# Substitutions in a nanobody against a Flavobacteriia protein

The surface this nanobody covered combined hydrophobic side chains, spread over a helix and neighbouring strands, with an acidic stretch near the C-terminus. It belonged to a type I restriction enzyme R protein N-terminal domain-containing protein from Flavobacteriia. All structures and binding changes here were computed, not measured.

Target sequence: MVELNLPVAPLKLSKSGEAIHVVCLLRKKKIRLTPEEWVRQHVIHFVTAFRNYPEGLIKIEHGINIHALFRRCDLVLYDRKANSRIIVECKAPNISVSGLTFDQAAHYNQHLDADYLFLTNGIEHKIFKIDRDGKQLCQLEDLPYFEEL

Starting nanobody: EVQVVESGGGLVQPGGSLRLSCAASGFTLSDKYSPIAWYRQAPGNQHERVAIINSTGRAYYRDSVKGRFTISRDNAKNTGYLQMNSLKSEDTAVYYCATESGESIFSANRYKYWGQGTQVTVSS

Folding the sequences together gives this model.
Amino acid sequence: MVELNLPVAPLKLSKSGEAIHVVCLLRKKKIRLTPEEWVRQHVIHFVTAFRNYPEGLIKIEHGINIHALFRRCDLVLYDRKANSRIIVECKAPNISVSGLTFDQAAHYNQHLDADYLFLTNGIEHKIFKIDRDGKQLCQLEDLPYFEEL
Amino acid sequence: EVQVVESGGGLVQPGGSLRLSCAASGFTLSDKYSPIAWYRQAPGNQHERVAIINSTGRAYYRDSVKGRFTISRDNAKNTGYLQMNSLKSEDTAVYYCATESGESIFSANRYKYWGQGTQVTVSS
């Protein structure tokens, strides 16, 4: 598996036939390990162990309709009032996130009312704070701690 | 400047116990919300994280130490601890305390502020 620019996660891997599986840190079930899933599990460990997000306030989203297109969000991080605060988009390590523009990042937020957007392929990371008006994004150097929300 | 000093290591018999301490200076642990982690390195091996505790008190452990080691923190004393019970010969290593200070996840070497370490030797 590719070494990531994220803290090593304590993942349990198993082999079933030719496929490799991982025990999902949130769902506690075996799921198929893909390059994108590798990144997602490391992000889950990072936000819980290193940025204090409670596991119970992290949801693996399944889909969002965007103007007649079905789009999947990877993770949503909530506060204790059940407001969505951070949207996470995980990509496989070989998919670049360095070329994402302000317009592309703003498009993600049009359908979710979150304060932050975290885009990562596990090697490169972009974190945006969304203006209260929803008109501007500010790129941040780090993900806020849960206590700073 | 942030500094970390480990203490509490020593020579113990298999089955014995030690309590390691991690004193941090230059900041208070509660002011930074950062986690406290313990790493160890045996000769010829890479560093491995044995435990981490976040600011809410939630702890995560390497499988090989689960049930035997307990990480804790005392924010009033600016100190972290690793209680090590039922020690085995494979626990022999230099133990380092690490904390995260201001470095972005965009940085390649995000682990920071290792002290000089404290030697733990488990030998009959």

Numbering runs sequentially along each chain, without an antibody scheme. Residues are the binder's unless assigned to the target. Each candidate was made from, and compared with, the best design so far, called the parent.

## Arginine in place of Tyr33, leucine in place of Ile105, serine in place of Phe106

In CDR1, Tyr33 lay against target Tyr145, Glu147 and Glu148, and its backbone hydrogen-bonded to target Asn52. In CDR3, Ile105 touched target Phe46, while Phe106 covered target His125 and Ile127.

This candidate showed a large loss in predicted affinity and was dropped. No reliable complex emerged to explain the loss, although removing two interface rings may have contributed.

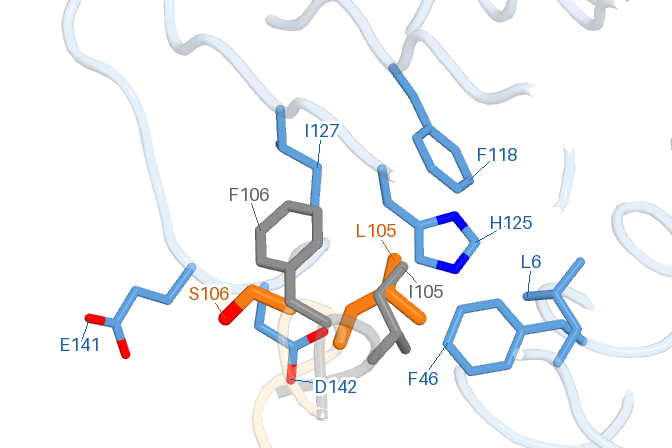
Leucine in place of Ile105 and serine in place of Phe106 (old side chains gray, new orange), near target Phe46, His125 and Ile127 (blue). In every panel, a dashed line is a polar contact in that particular model; the discussion ignores those that don't recur across predictions.

## Tyrosine in place of Glu103

Glu103, in CDR3, only grazed target Asp142.

The Tyr103 binder was expected to bind more avidly than the parent, and replaced it. The tyrosine merely brushed target Arg51 and Asp142. Elsewhere, Glu100 took over from Tyr111 against target Phe50, and Phe106 reached target Asp142. Removing a negative charge beside an acidic surface probably mattered more than adding a ring.

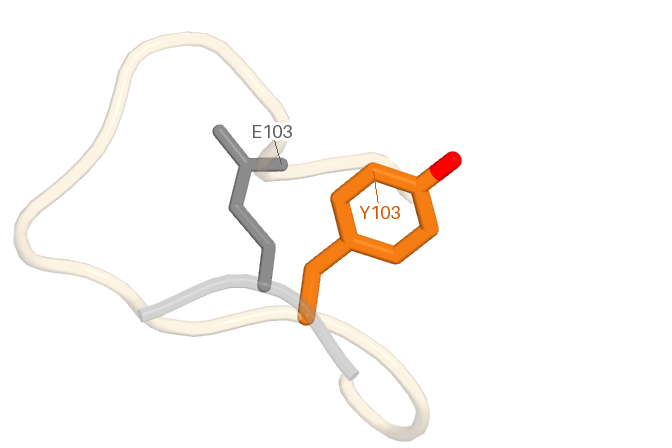
Tyrosine in place of Glu103, with no target residue near enough to draw.

## Arginine in place of Tyr33, alanine in place of Thr56

Tyr33 still held its original contacts, while Thr56 in CDR2 lightly touched target Asn52 and Glu147.

The predicted call was sharply reduced binding, so the parent stayed. Arg33 kept target Tyr145 and formed a salt bridge with target Glu148, but lost target Asn52 and Glu147. Arg58 also lost its salt bridge to target Glu55. Complementary charge apparently could not replace a flat ring, though the alanine may share the blame.

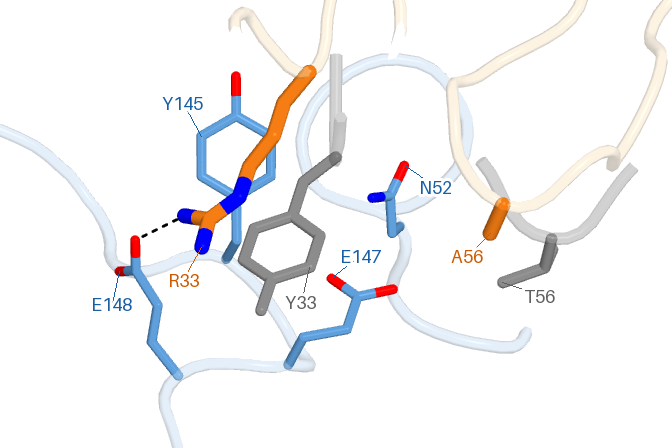
Arginine in place of Tyr33 and alanine in place of Thr56, with target Asn52, Tyr145, Glu147 and Glu148.

## Arginine in place of Tyr33, tyrosine in place of Gly102, leucine in place of Ile105

Tyr33 rested on the target's C-terminal stretch, Gly102 in CDR3 had no lasting contact, and Ile105 touched target Leu6 and Phe46.

The candidate's modelled affinity decreased steeply, and it was discarded. There was no dependable pose to interpret. Arg33 was again a suspect, but had not been tested alone.

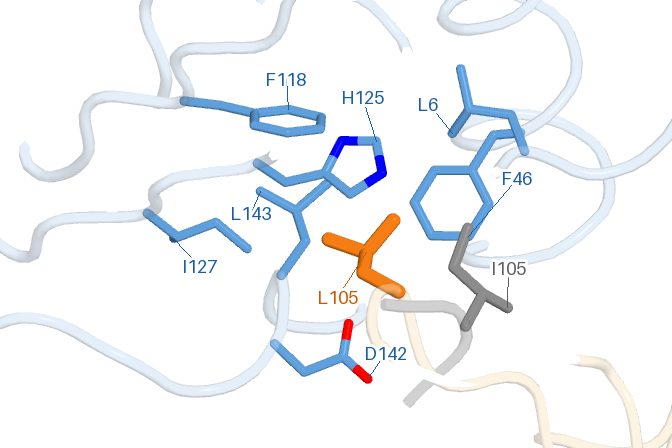
Leucine in place of Ile105, near target Leu6, Phe46 and Phe118.

## Tyrosine in place of Pro35

Pro35, in CDR1, sat against target Phe50.

In the model, tyrosine rendered the binder far less sticky, so proline stayed. Tyr35 still touched target Phe50, but Tyr33 lost its hold on target Asn52, Glu147 and Glu148, while Lys32 engaged target Tyr145 and Glu148. The compact, rigid proline probably helped keep CDR1 in register.

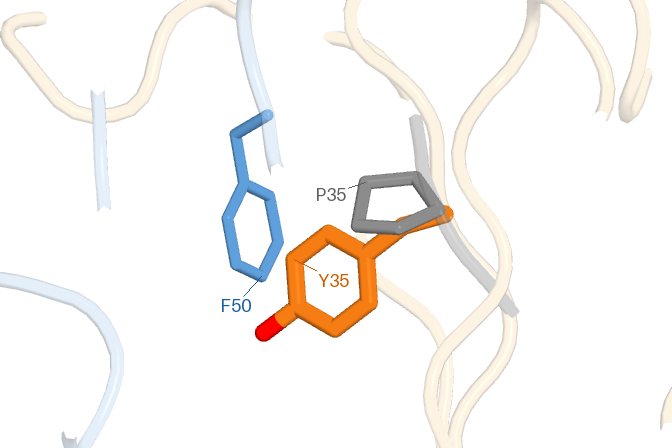
Tyrosine in place of Pro35 beside target Phe50, with the old binder overlaid on the new pose.

## Tryptophan in place of Tyr60, leucine in place of Tyr61, leucine in place of Phe106

In CDR2, Tyr60 covered target His45, Thr48 and Ala49 and hydrogen-bonded to target Thr48 and Glu55. Tyr61 skimmed target Pro10, and Phe106 contacted target Phe118, His125, Ile127 and Asp142.

This form was predicted to perform better than the parent, and all three substitutions were carried forward. Trp60 gave up the hydrogen bonds but kept the packing and reached target Pro10. Leu61 made no steady contact, and Leu106 retained only target His125. The broader indole may have suited the target helix, but no substitution was isolated.

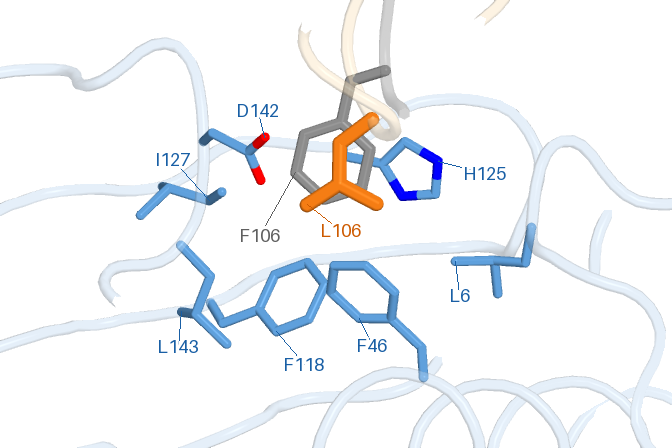
Leucine in place of Phe106, near target Phe118, His125 and Ile127.

## Tyrosine in place of Pro35, glutamate in place of Thr56

Pro35 leaned on target Phe50, and Thr56 on target Asn52.

The pair brought a large loss in computed affinity and was rejected. No trustworthy pose was available. Tyr35 had already been costly alone and could account for this, leaving the effect of Glu56 unknown.

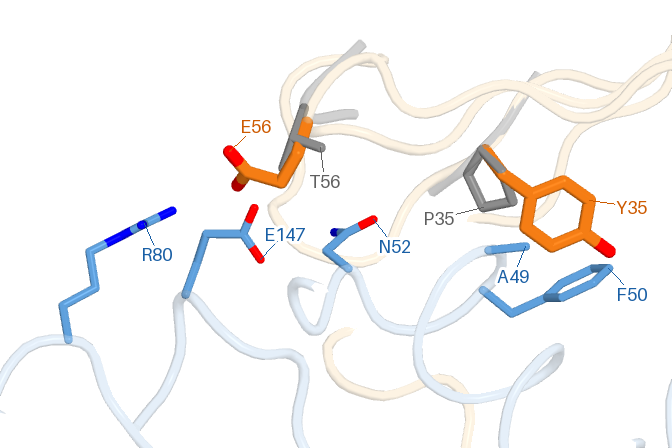
Tyrosine in place of Pro35 and glutamate in place of Thr56, overlaid on the earlier pose near target Phe50, Asn52 and Glu147.

## Phenylalanine in place of Tyr33, arginine in place of Tyr103

Tyr33 remained against target Asn52, Tyr145, Glu147 and Glu148, whereas Tyr103 had no stable partner.

This binder was expected to bind more avidly, and became the parent. Phe33 preserved the tyrosine's contacts, suggesting the hydroxyl was dispensable. Arg103 formed salt bridges with target Asp142 and Glu148, hydrogen-bonded to the backbone of target Leu143 and lay against target Tyr145. Ile105 also gained a backbone-to-backbone hydrogen bond with target Glu141. A long, positive side chain entering the acidic patch was the likeliest explanation, though both substitutions arrived together.

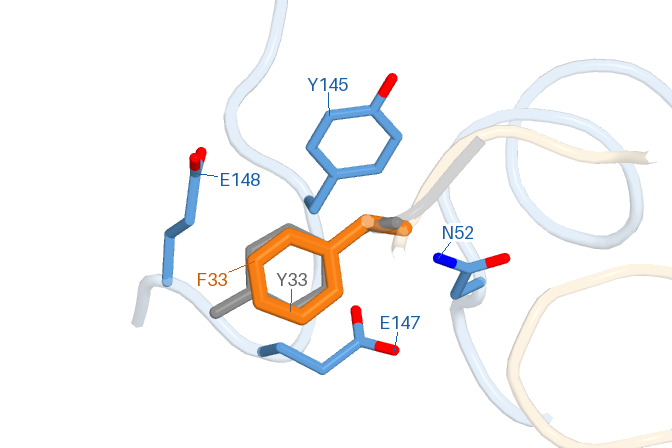
Phenylalanine in place of Tyr33, with target Asn52, Tyr145, Glu147 and Glu148.

## Asparagine in place of Thr56, histidine in place of Arg103

Thr56 grazed target Asn52 and Glu147, while Arg103 bridged target Asp142 and Glu148.

The prediction was reduced binding, and neither substitution was kept. Asn56 behaved much like threonine, but His103 only brushed target Arg51 and Asp142, and Ile105 left target Phe118, His125 and Ile127. Histidine, shorter and mostly neutral, probably could not stand in for arginine.

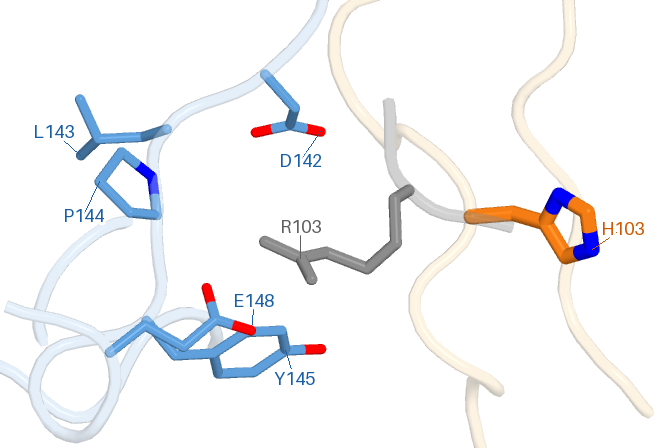
Histidine in place of Arg103, near target Asp142, Tyr145 and Glu148.

## Glutamate in place of Ser55, asparagine in place of Arg58, methionine in place of Asn109

In CDR2, Ser55 hydrogen-bonded to target Asn52 and Glu147, and Arg58 paired with target Glu55 near target Lys28. In CDR3, Asn109 rested on target Pro7.

Predicted affinity fell sharply, and the parent stayed. Without a credible pose the cause was uncertain, though a glutamate beside target Glu147 could have been repelled.

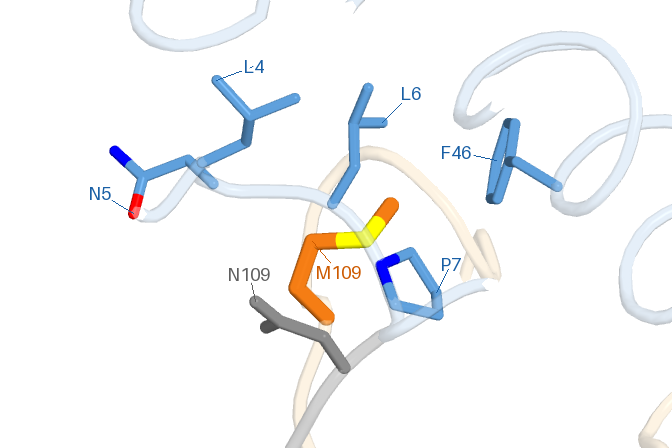
Methionine in place of Asn109, overlaid on the earlier pose near target Leu6, Pro7 and Phe46.

## Aspartate in place of Ser30

Ser30, in CDR1, made only glancing contact with target Tyr145.

Aspartate left the modelled binder about as sticky as before and was not kept. Asp30 sat near the like-charged target Glu148, perhaps at little cost because water screens charges at an interface's rim.

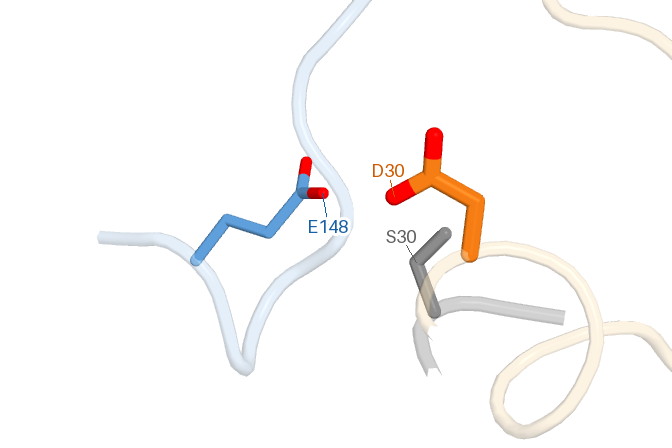
Aspartate in place of Ser30, beside target Glu148.

## Serine in place of Trp60, leucine in place of Glu100, histidine in place of Ile105

Trp60 covered target His45, Thr48 and Ala49. In CDR3, Glu100 formed a salt bridge with target Arg51, and Ile105 nestled among target Leu6, Phe46, Phe118, His125 and Ile127.

This form was predicted to perform far worse and was dropped. No reliable structure apportioned the loss, but each substitution plausibly removed an anchor.

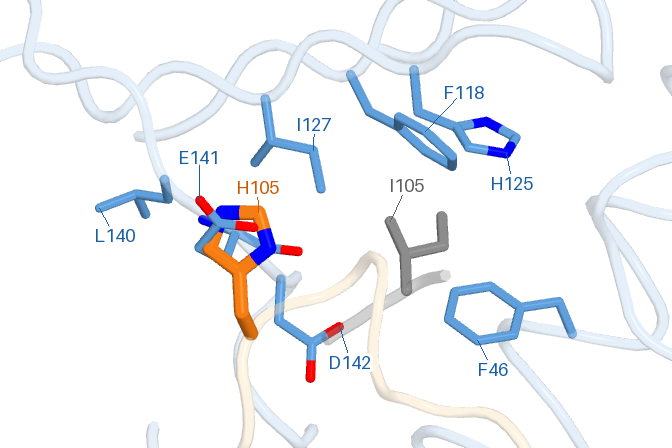
Histidine in place of Ile105, overlaid on the earlier pose near target Phe46, Phe118 and Ile127.

## Tyrosine in place of Phe33, alanine in place of Pro35

Phe33 lay against target Tyr145, Glu147 and Glu148, and Pro35 against target Phe50.

The candidate showed a large loss in computed affinity and was rejected, with no dependable pose. Since tyrosine had earlier made the same contacts as phenylalanine, losing the proline seemed the likelier cause.

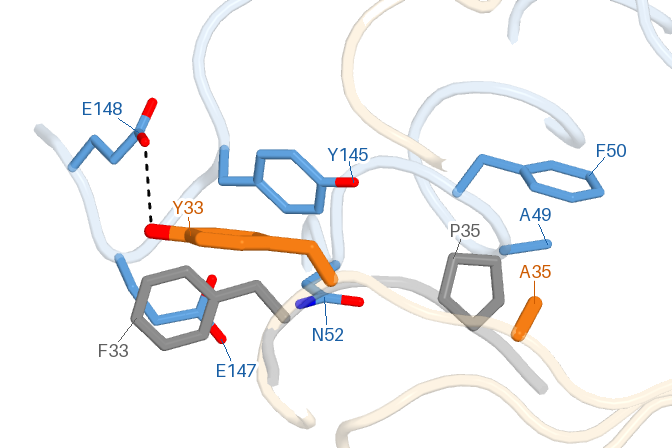
Tyrosine in place of Phe33 and alanine in place of Pro35, with target Phe50, Asn52 and Tyr145.

## Isoleucine in place of Arg103

Arg103 engaged target Asp142, Leu143, Tyr145 and Glu148.

This binder was expected to bind less avidly, so arginine stayed. Ile103 found no lasting partner, and Ile105 lost its backbone bond to target Glu141. This single substitution supported the idea that arginine's charge and reach mattered.

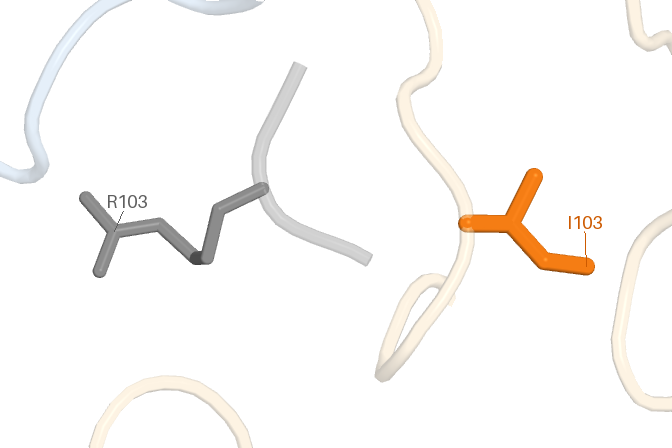
Isoleucine in place of Arg103, with the old binder overlaid on the new pose and no target residue near enough to draw.

## Isoleucine in place of Asn109

Asn109 sat against target Pro7.

The predicted call was greatly reduced binding, and the parent stayed. Ile109 made no steady contact, Arg103 lost its bonds to target Asp142 and Leu143, and Ser55 lost its backbone bond to target Asn52. The branched side chain may have reshaped CDR3 and shifted the binder.

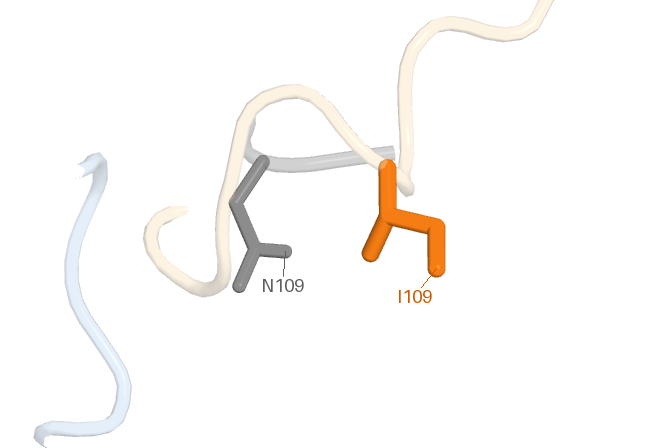
Isoleucine in place of Asn109, with the old binder overlaid on the new pose and no target residue near enough to draw.

## The final design and what this target wants

The best design carried Phe33, Trp60, Leu61, Arg103 and Leu106. It was predicted to bind far better than the start, with a confidently modelled interface.

Final nanobody: EVQVVESGGGLVQPGGSLRLSCAASGFTLSDKFSPIAWYRQAPGNQHERVAIINSTGRAWLRDSVKGRFTISRDNAKNTGYLQMNSLKSEDTAVYYCATESGRSILSANRYKYWGQGTQVTVSS

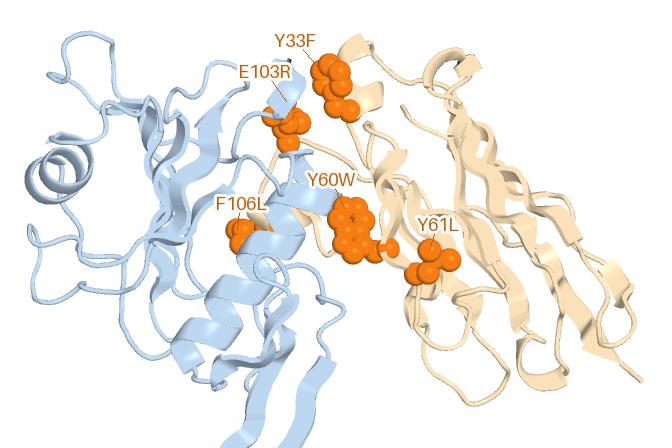
The final complex, with the target pale blue, the binder pale orange and the substituted side chains as orange spheres.

The predictions favored a long, positive side chain at 103, between target Asp142 and Glu148, an aromatic ring at 33 against target Tyr145, and proline at 35 against target Phe50. They also favored designs with a broad aromatic at 60 over the target helix and isoleucine at 105 in the hydrophobic patch around target Phe46. Ser55 and Glu100 supplied polar contacts, though neither was tested alone.

The clearest things to avoid were glutamate or isoleucine at 103, tyrosine at 35 and isoleucine at 109. Every candidate with arginine at 33, or without isoleucine at 105, was also predicted to bind far worse, although each carried other substitutions.